# Tuning a minibinder against a UrcA family protein

An arginine on a loop of the target reaches toward the binder, with tyrosines from a helix and a largely nonpolar patch nearby. The target is a UrcA family protein from Alphaproteobacteria, and the binder is a helical minibinder of 77 residues. Every structure here, and every verdict on whether binding rises, falls or holds, is computed rather than measured.

Target sequence: MSRLKLAGWLVLLPMAAAAQDTVPYGSRAGMQVSVVARSGIDTADAVVRVVHTRADARSYCVHYVLDPSDRCVEDTMADLAGQLRDRIDGNCETGVFTDLWGTRMQFLGRMAQPTELGADWDLRVIEDTDAGPLDGSMASGYGVALDQFRALCPARLN

Starting binder: MSEFDKIREDFKEKAKDNPAYRESFRDLELFFERSEGEDPEVIEKRLKRMMRYSGRDLKYFLKLVLYFLELERRERR

In silico complex, binder last:
């Protein structure tokens, strides 16, 4: 009697929005942290709390380094120790956010024209020392920054 | 051949049969292309940023590039 009614109700939930289990800190496979909490998503006070786990380090070792050993995992954990923040956070109204490296950035919406490297979104660093637009390259961290912003403010990228 | 060119060729050789190195080599080539004619200080900042996002293989080669850029800066003074 109730089996079809429950299925119909669940179809109306807008849960297709990216519920990310991980967030990248770098441009290569497995350069990721695990999401442990979210608050204020799509608001002026968005926060995604993260942890770099041994499983994340193993994903990097297996998929990028091609070395599944515990030594690779231990080296990866040691290399990142104390380097990453435990969160990303930002204001989805202004587009200003702080990434996993502590860099202040701003999302400014869709580009009028894609960059030469195909970047559709205007992302820039707003710190004094290397302020300026991200050019879309992997070297600039464009994709990483965009994915971190998407975790905070997914509605801005629809 | 400069030390810069030697590093590039070594990385290119490693990229022949390794997909991860191949992608890293493409990033390195794009970095040099986008850095053509820039101030050394701008190049250094970009390089340090690139190192954050790079896997261990590319990060190793980028550290060597930074070392030689630092030497060149000191010699110009």
């Amino acid at each position: 009697m109730s089996r079809l009614k429950l299925a119909g109700w669940l179809v109306l939930l807008p849960m297709a929005a990216a519920a990310q289990d991980t967030v990248p800190y770098g441009s290569r496979a497995g350069m990721q942290v695990s999401v442990v909490a979210r608050s204020g998503i799509d608001t002026a006070d968005a926060v995604v709390r993260v942890v770099h786990t041994r499983a994340d380090a193993r994903s990097y070792c297996v998929h990028y380094v091609l070395d599944p050993s515990d030594r690779c995992v231990e080296d990866t954990m040691a290399d990142l120790a104390g380097q990453l923040r435990d969160r990303i956070d930002g204001n989805c109204e202004t587009g200003v956010f702080t990434d996993l490296w502590g860099t202040r950035m701003q999302f400014l919406g869709r580009m009028a024209q894609p960059t030469e490297l195909g970047a559709d979104w205007d992302l820039r660093v707003i710190e004094d020392t290397d302020a300026g637009p991200l050019d879309g390259s992997m070297a600039s961290g464009y994709g990483v920054a965009l994915d971190q912003f998407r975790a905070l403010c997914p509605a801005r990228l629809n | 051949m400069s030390e810069f060119d030697k590093i590039r060729e070594d990385f290119k050789e490693k990229a022949k049969d390794n997909p991860a190195y191949r992608e890293s080599f493409r990033d390195l080539e794009l970095f040099f292309e986008r850095s053509e004619g820039e101030d050394p200080e701008v190049i250094e900042k970009r390089l340090k940023r690139m190192m954050r996002y790079s896997g261990r293989d590319l990060k190793y080669f980028l550290k060597l590039v930074l070392y030689f850029l630092e030497l060149e800066r000191r010699e110009r003074r």

At the start, binder helix 2 meets that arginine, the target's R28, and the target's Y64. Helix 3 lays Y53 against the target's G26, S140, G141 and V144, and a short loop leads into helix 4, which reaches the target's Y60. Each mutant is made from the best design so far, called the template, and compared with it.

## The connecting loop and the helices around the target's R28

S54R is flagged for a large predicted loss of affinity. The binder's S54 sits in the connecting loop and only grazes the target's M31. With arginine there, the binder cannot be placed reliably, so there are no new contacts to read. A long cation may fit poorly so near the target's R28.

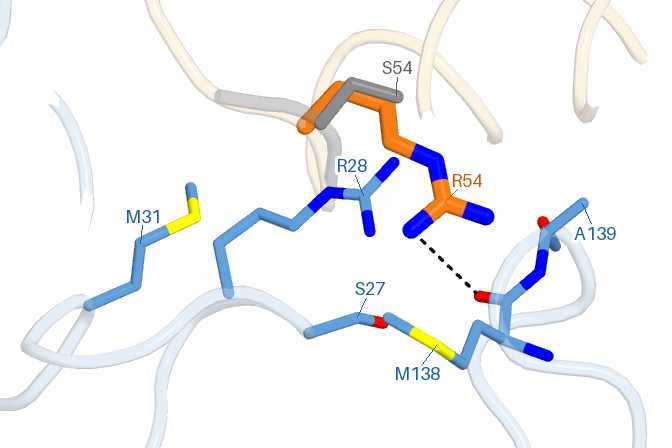
S54R, with the old side chain in gray, the new one in orange and target residues, including R28, M31 and M138, in blue. Dashes in these pictures mark polar contacts in a single prediction; the text goes by what most predictions agree on, which may be fewer bonds.

In the S24D/R34E mutant, the modelled interaction with the target is strengthened, and this becomes the template. On helix 2, S24 hydrogen bonds to the target's R28 and Y64. Aspartate turns the first contact into a salt bridge, keeps the second and also rests against the tyrosine. R34E gives up salt bridges to the target's E116 and D135 and leaves an acid beside D135. The likely reading is that D24 outweighs a cost at 34, though neither edit is tested alone.

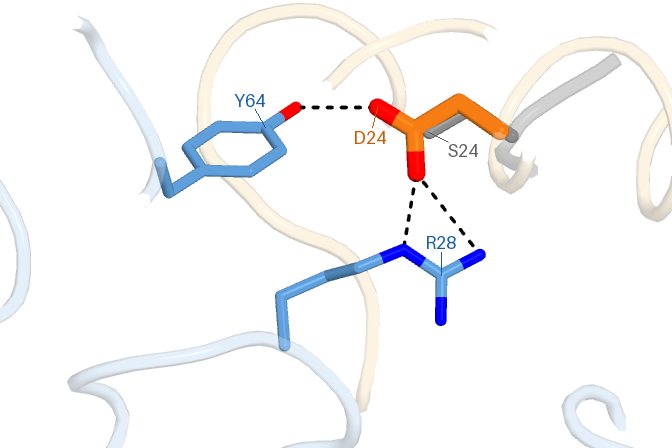
S24D beside the target's R28 and Y64.

If S54Q goes ahead, the template is expected to remain the better binder, so serine stays. Glutamine replaces light contact with the target's M31 and M138 with a hydrogen bond to its R28. That bond may not repay the cost of fitting a longer side chain into the loop.

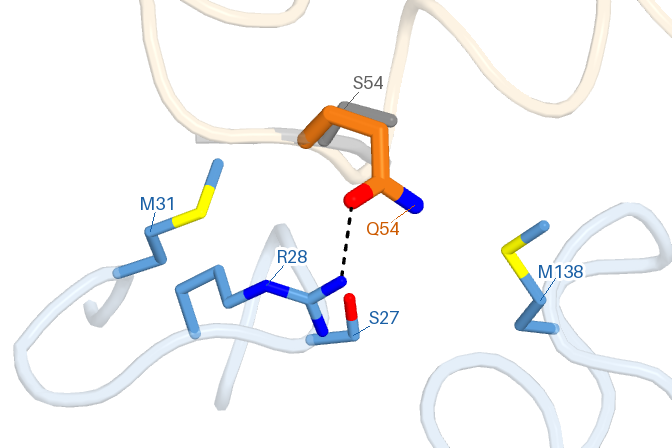
S54Q with the target's S27, R28, M31 and M138.

All told, the Y21F/E34I/M50K mutant is predicted to bind far more weakly. Position 21 loses its contact with the target's Y64, while I34 removes the repulsion from the target's D135 but hardly engages it. On helix 3, M50 covers the target's M138 and A139, whereas lysine reaches only A139. The binder's R49 also loses its hydrogen bond to the target's S140 backbone. A charge on a nonpolar patch is a plausible culprit, but the edits are not separated.

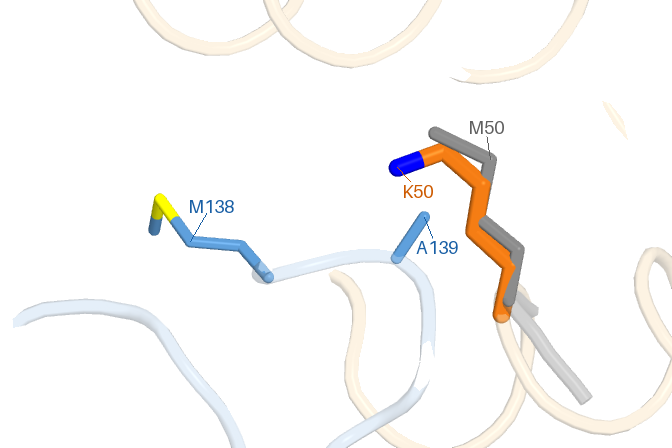
M50K next to the target's M138 and A139.

L58R draws a flag for a large drop in computed affinity. This helix 4 leucine brushes the target's Y64 and M138, and arginine brings a positive charge close to the target's R28. Repulsion probably explains why a residue with so little contact can cost so much.

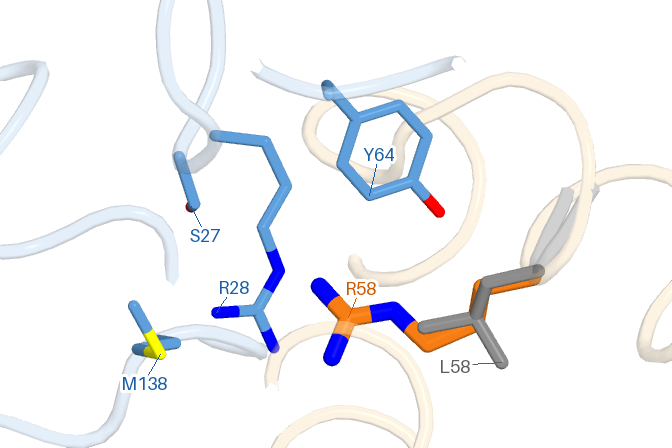
L58R among the target's S27, R28, Y64 and M138.

## The acidic edge and the helix 3 face

In the E34K mutant, the predicted interaction is stronger, and the edit joins S24D in the template. Glutamate sits near the like-charged D135 of the target, while lysine makes only glancing contact with that residue and the target's E116. The gain seems to come from a charge that suits this acidic edge, even without a firm ion pair.

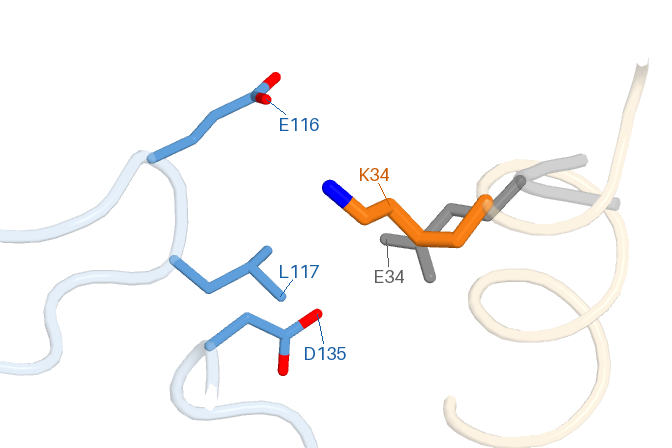
E34K near the target's E116, L117 and D135.

Should Y53V go ahead, the template is predicted to be the better binder. Valine keeps the main-chain hydrogen bond to the target's S27 and still meets its G26, G141 and V144, but no longer S140. The binder's E23 also loses a backbone hydrogen bond with the target's R28. A short, branched side chain probably covers this glycine-lined surface less well than a flat ring.

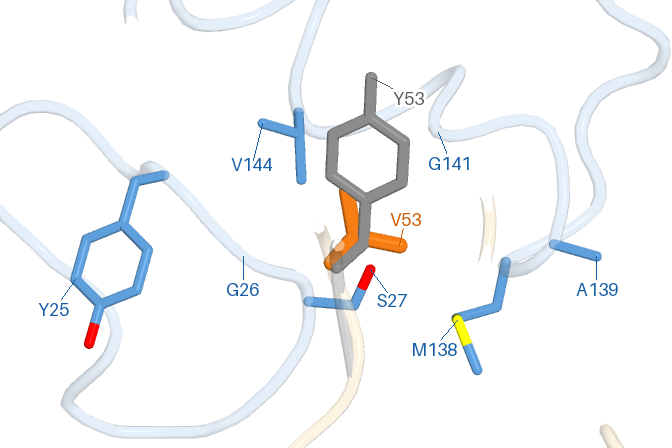
Y53V with the target's G26, S27, G141 and V144.

Taken together, E23L, K34R and K45Q weaken modelled binding. L23 gives up a salt bridge and a backbone hydrogen bond with the target's R28, and Q45 gives up a salt bridge to the target's D128. R34 does pair with the target's D135, but apparently that cannot make up for the charge pairing lost elsewhere.

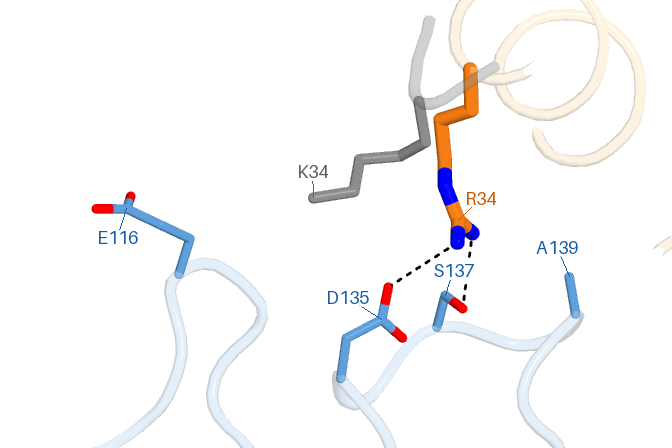
K34R with the target's E116, D135, S137 and A139.

The flag on L30M/M50A/Y53K is a large predicted loss of affinity. In the template, L30 leans on the target's L117, M50 on its M138 and A139, and Y53 on the surface around its G141. The mutant has no dependable bound arrangement. Stripping nonpolar surface from helix 3 is a reasonable explanation, though no single edit can be blamed.

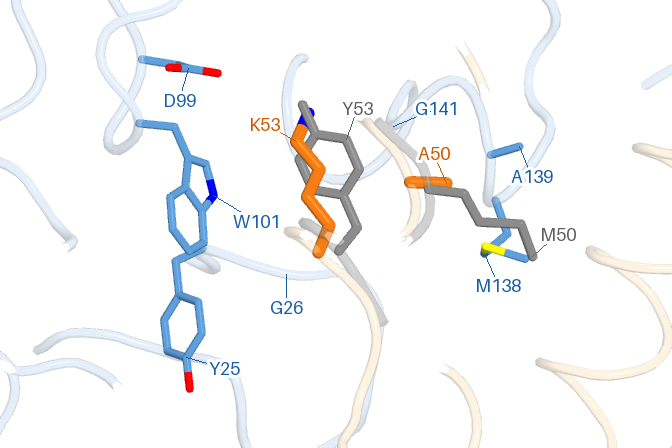
Y53K and M50A with the target's G26, W101, M138, A139 and G141.

## Where the loop, helix 2 and helix 3 meet the target

In the S54Q mutant, now made on the template carrying K34, the computed interaction is greatly weakened. Glutamine again hydrogen bonds to the target's R28, but the binder's R49 slips off the target's S140 and M50 off the target's M138. This suggests that a larger residue at 54 disturbs the seating of helix 3.

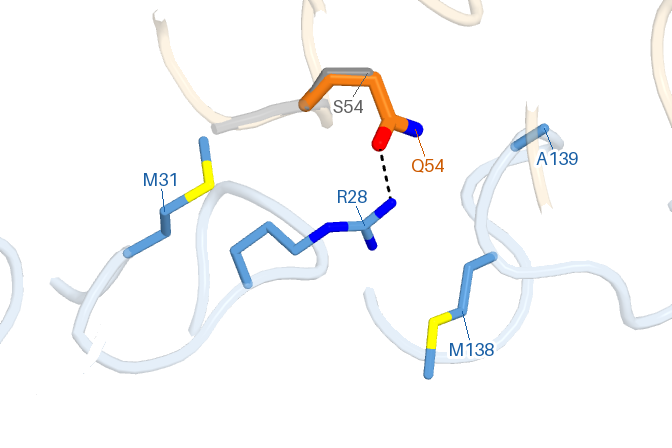
S54Q with the target's R28, M31, M138 and A139.

If Y21L goes ahead, the template is expected to be roughly matched as a binder, and the edit is not kept. Y21 has no persistent target contact in this template. Leucine settles against the target's Y64, while E23 loses its backbone hydrogen bond with the target's R28, so the changes may cancel.

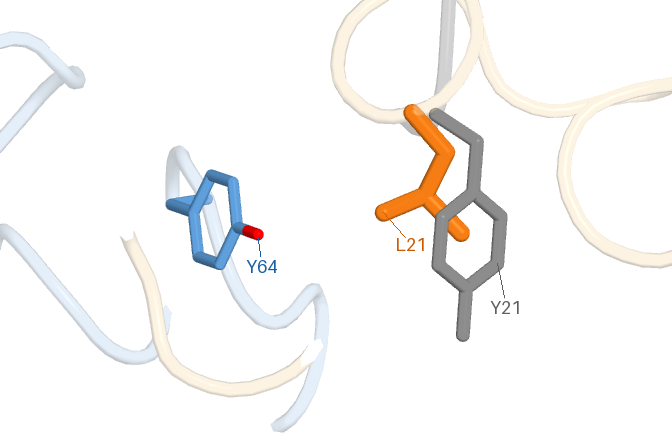
Y21L beside the target's Y64.

Overall, the D24Q/Y53L/S54E mutant is predicted to bind more weakly. Q24 merely lies against the target's R28, without the salt bridge or the hydrogen bond to the target's Y64, and L53 loses the target's S140 and G141. E54 forms its own salt bridge with R28, and the binder's R46 replaces K45 as partner to the target's D128. Ion pairs made from new positions do not appear to compensate for the original contacts.

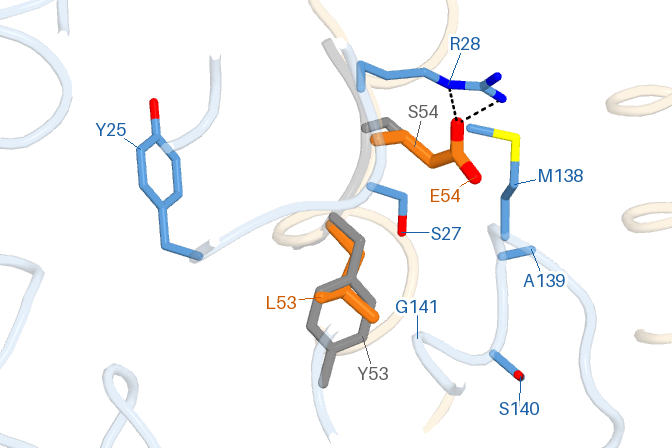
Y53L and S54E with the target's S27, R28, M138, S140 and G141.

D24E/M50W/Y53V is flagged for a predicted loss of affinity. E24 retains the aspartate's bonds to the target's R28 and Y64. W50 holds the target's A139 but loses M138, and V53 loses the target's S140 and V144. On helix 2, D27 and L30 lift off the target's M138 and L117. Since Y53V is unfavorable alone, this says little about the other two edits.

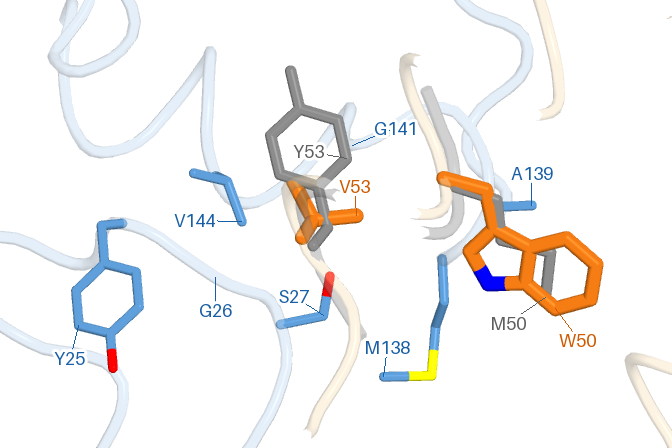
Y53V and M50W with the target's G26, M138, A139, G141 and V144.

In the Y53W mutant, the modelled interaction is weakened. Tryptophan keeps the backbone bond to the target's S27 and reaches its W101 and M138, but leaves G26 and S140. The binder's L30 and R49 also lose their hold on the target's L117 and S140. The larger ring seems to shift the fit, so shape probably matters more here than sheer nonpolar area.

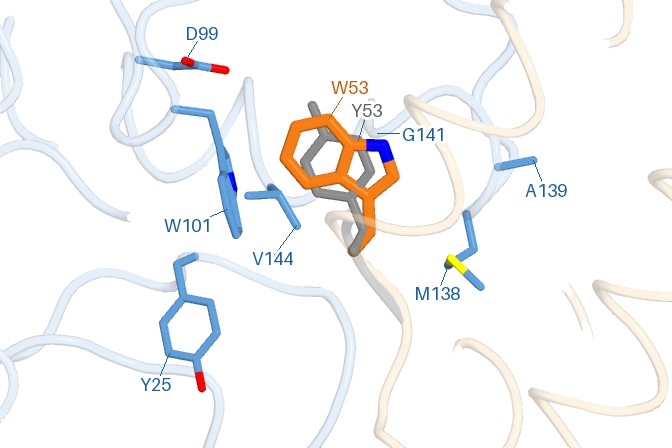
Y53W among the target's W101, M138, G141 and V144.

If D27N and G55R go ahead, the template is predicted to be by far the better binder. D27 forms a salt bridge with the target's R28 and touches its M138, while G55 in the loop lies just within reach of the target's R28, M31, Y60 and Y64. No trustworthy complex emerges for the mutant. Removing an acid and adding a bulky cation near the same arginine could both hurt, and the loop may also need glycine's flexibility.

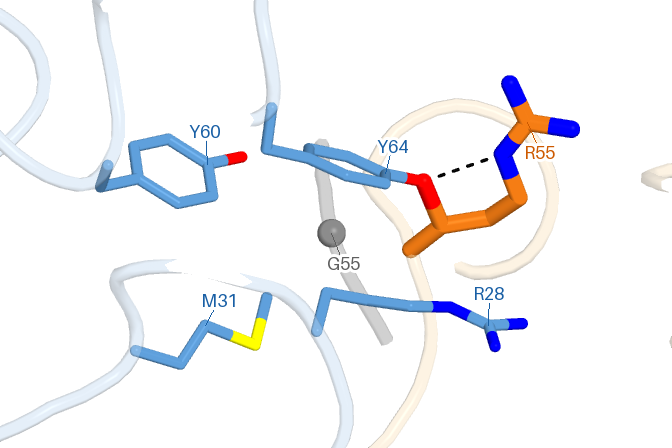
G55R with the target's R28, M31, Y60 and Y64.

## Helix 4 and its neighbors

All told, D24A/Y53N/D57Q binds far more weakly in the prediction, and its placement on the target is uncertain. It removes the acid that links the target's R28 and Y64, along with the ring that covers the target's G26 and G141. D57 only skims Y64, so the other two edits are the likelier causes.

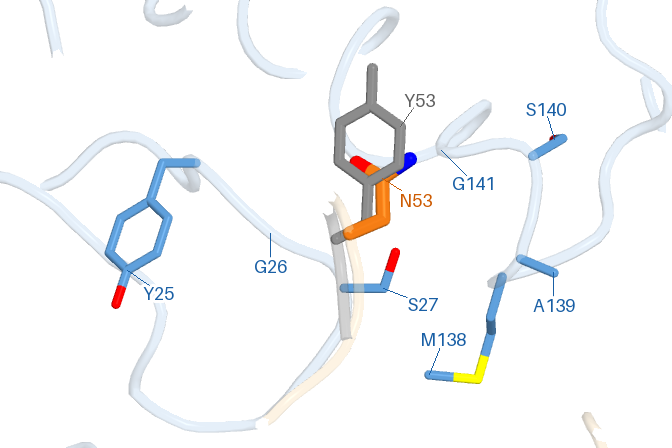
Y53N with the target's G26, S27, S140 and G141.

R49N/R56K is flagged as making little difference to predicted affinity, and the template stays. N49 trades contact with the target's S140 for a hydrogen bond to the backbone of its A139. K56, like arginine, makes a backbone hydrogen bond with the target's Y60 and lies along its V65, contacts that seem not to require arginine's particular head group.

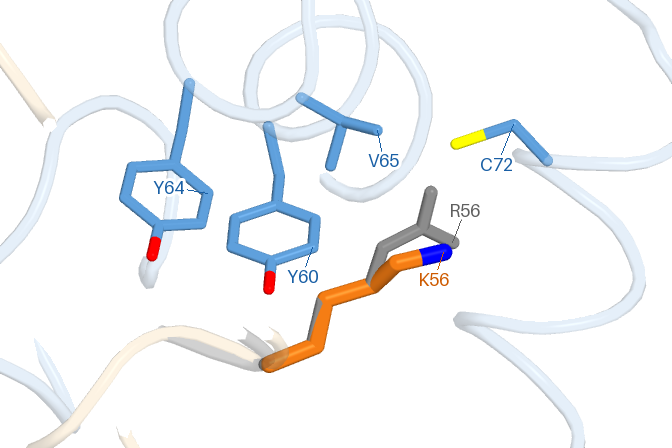
R56K beside the target's Y60, Y64 and V65.

In the R52G/R56Q/D57N mutant, the computed interaction is weaker. R52 lies against the target's W101 and hydrogen bonds to its T103, and glycine leaves only faint contact there. Q56 keeps the arginine's contacts, N57 engages the target's Y64 more closely, and L30 loses the target's L117. The contacts point toward R52G, which could also loosen helix 3, but it is not tested alone.

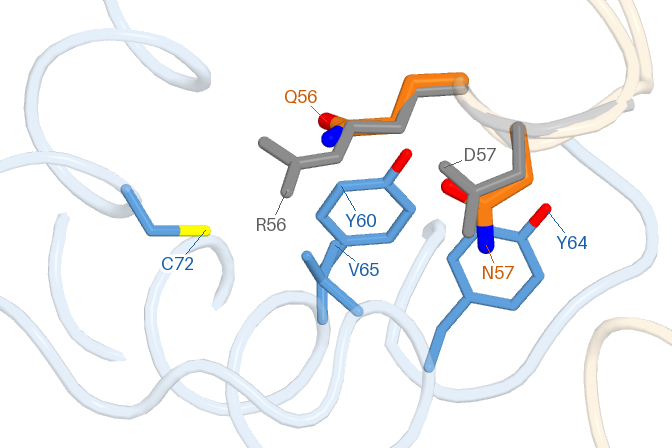
R56Q and D57N with the target's Y60, Y64 and V65.

If S54A, F61Y and E72R go ahead, the template is expected to be outperformed, so all three are carried forward. A54 grazes the target's M31 and M138 just as serine does, and helix 4 positions 61 and 72 make no lasting target contact before or after. R49 moves from resting on the target's S140 to hydrogen bonding with its backbone. The contacts do not clearly explain the gain, although alanine would plausibly suit a tight space near two methionines.

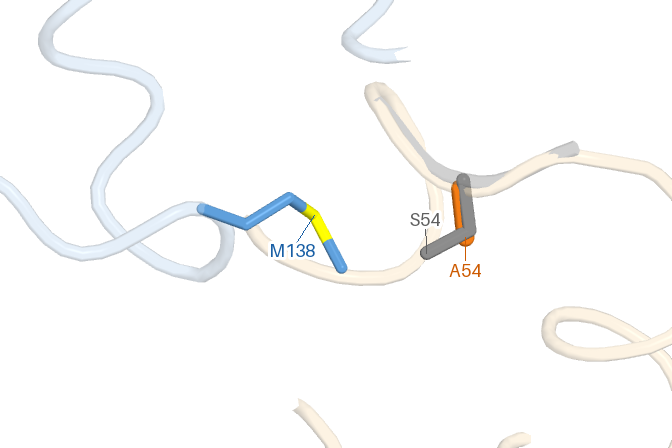
S54A beside the target's M138.

## The whole interface

That last mutant is the best design overall. It differs from the start by S24D, R34K, S54A, F61Y and E72R, and is predicted to bind far better, with a confidently modelled interface in which K34 forms a salt bridge with the target's D135.

Final binder: MSEFDKIREDFKEKAKDNPAYREDFRDLELFFEKSEGEDPEVIEKRLKRMMRYAGRDLKYYLKLVLYFLELRRRERR

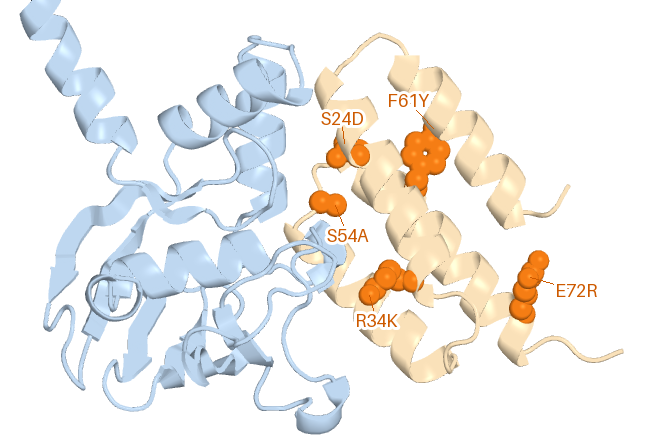
The final complex, with the target in pale blue, the binder in pale orange and the side chains that differ from the start as orange spheres.

The predictions favor acids at binder positions 24 and 27 facing the target's R28, with D24 also bonding to the target's Y64. They favor lysine over glutamate at 34, and are consistent with keeping K45 opposite the target's D128. On helix 3, tyrosine at 53 does better than valine or tryptophan. M50 against the target's M138 and A139, and R52 against its W101 and T103, also look worth keeping, though that evidence comes from combined edits. Binder positions 21, 49 and 56 tolerate some change.

In the connecting loop, the predictions favor small residues: alanine or serine at 54, and probably glycine at 55. They disfavor long side chains at 54, even ones that gain a polar contact, loss of the nonpolar face of helix 3, and new positive charge near the target's R28.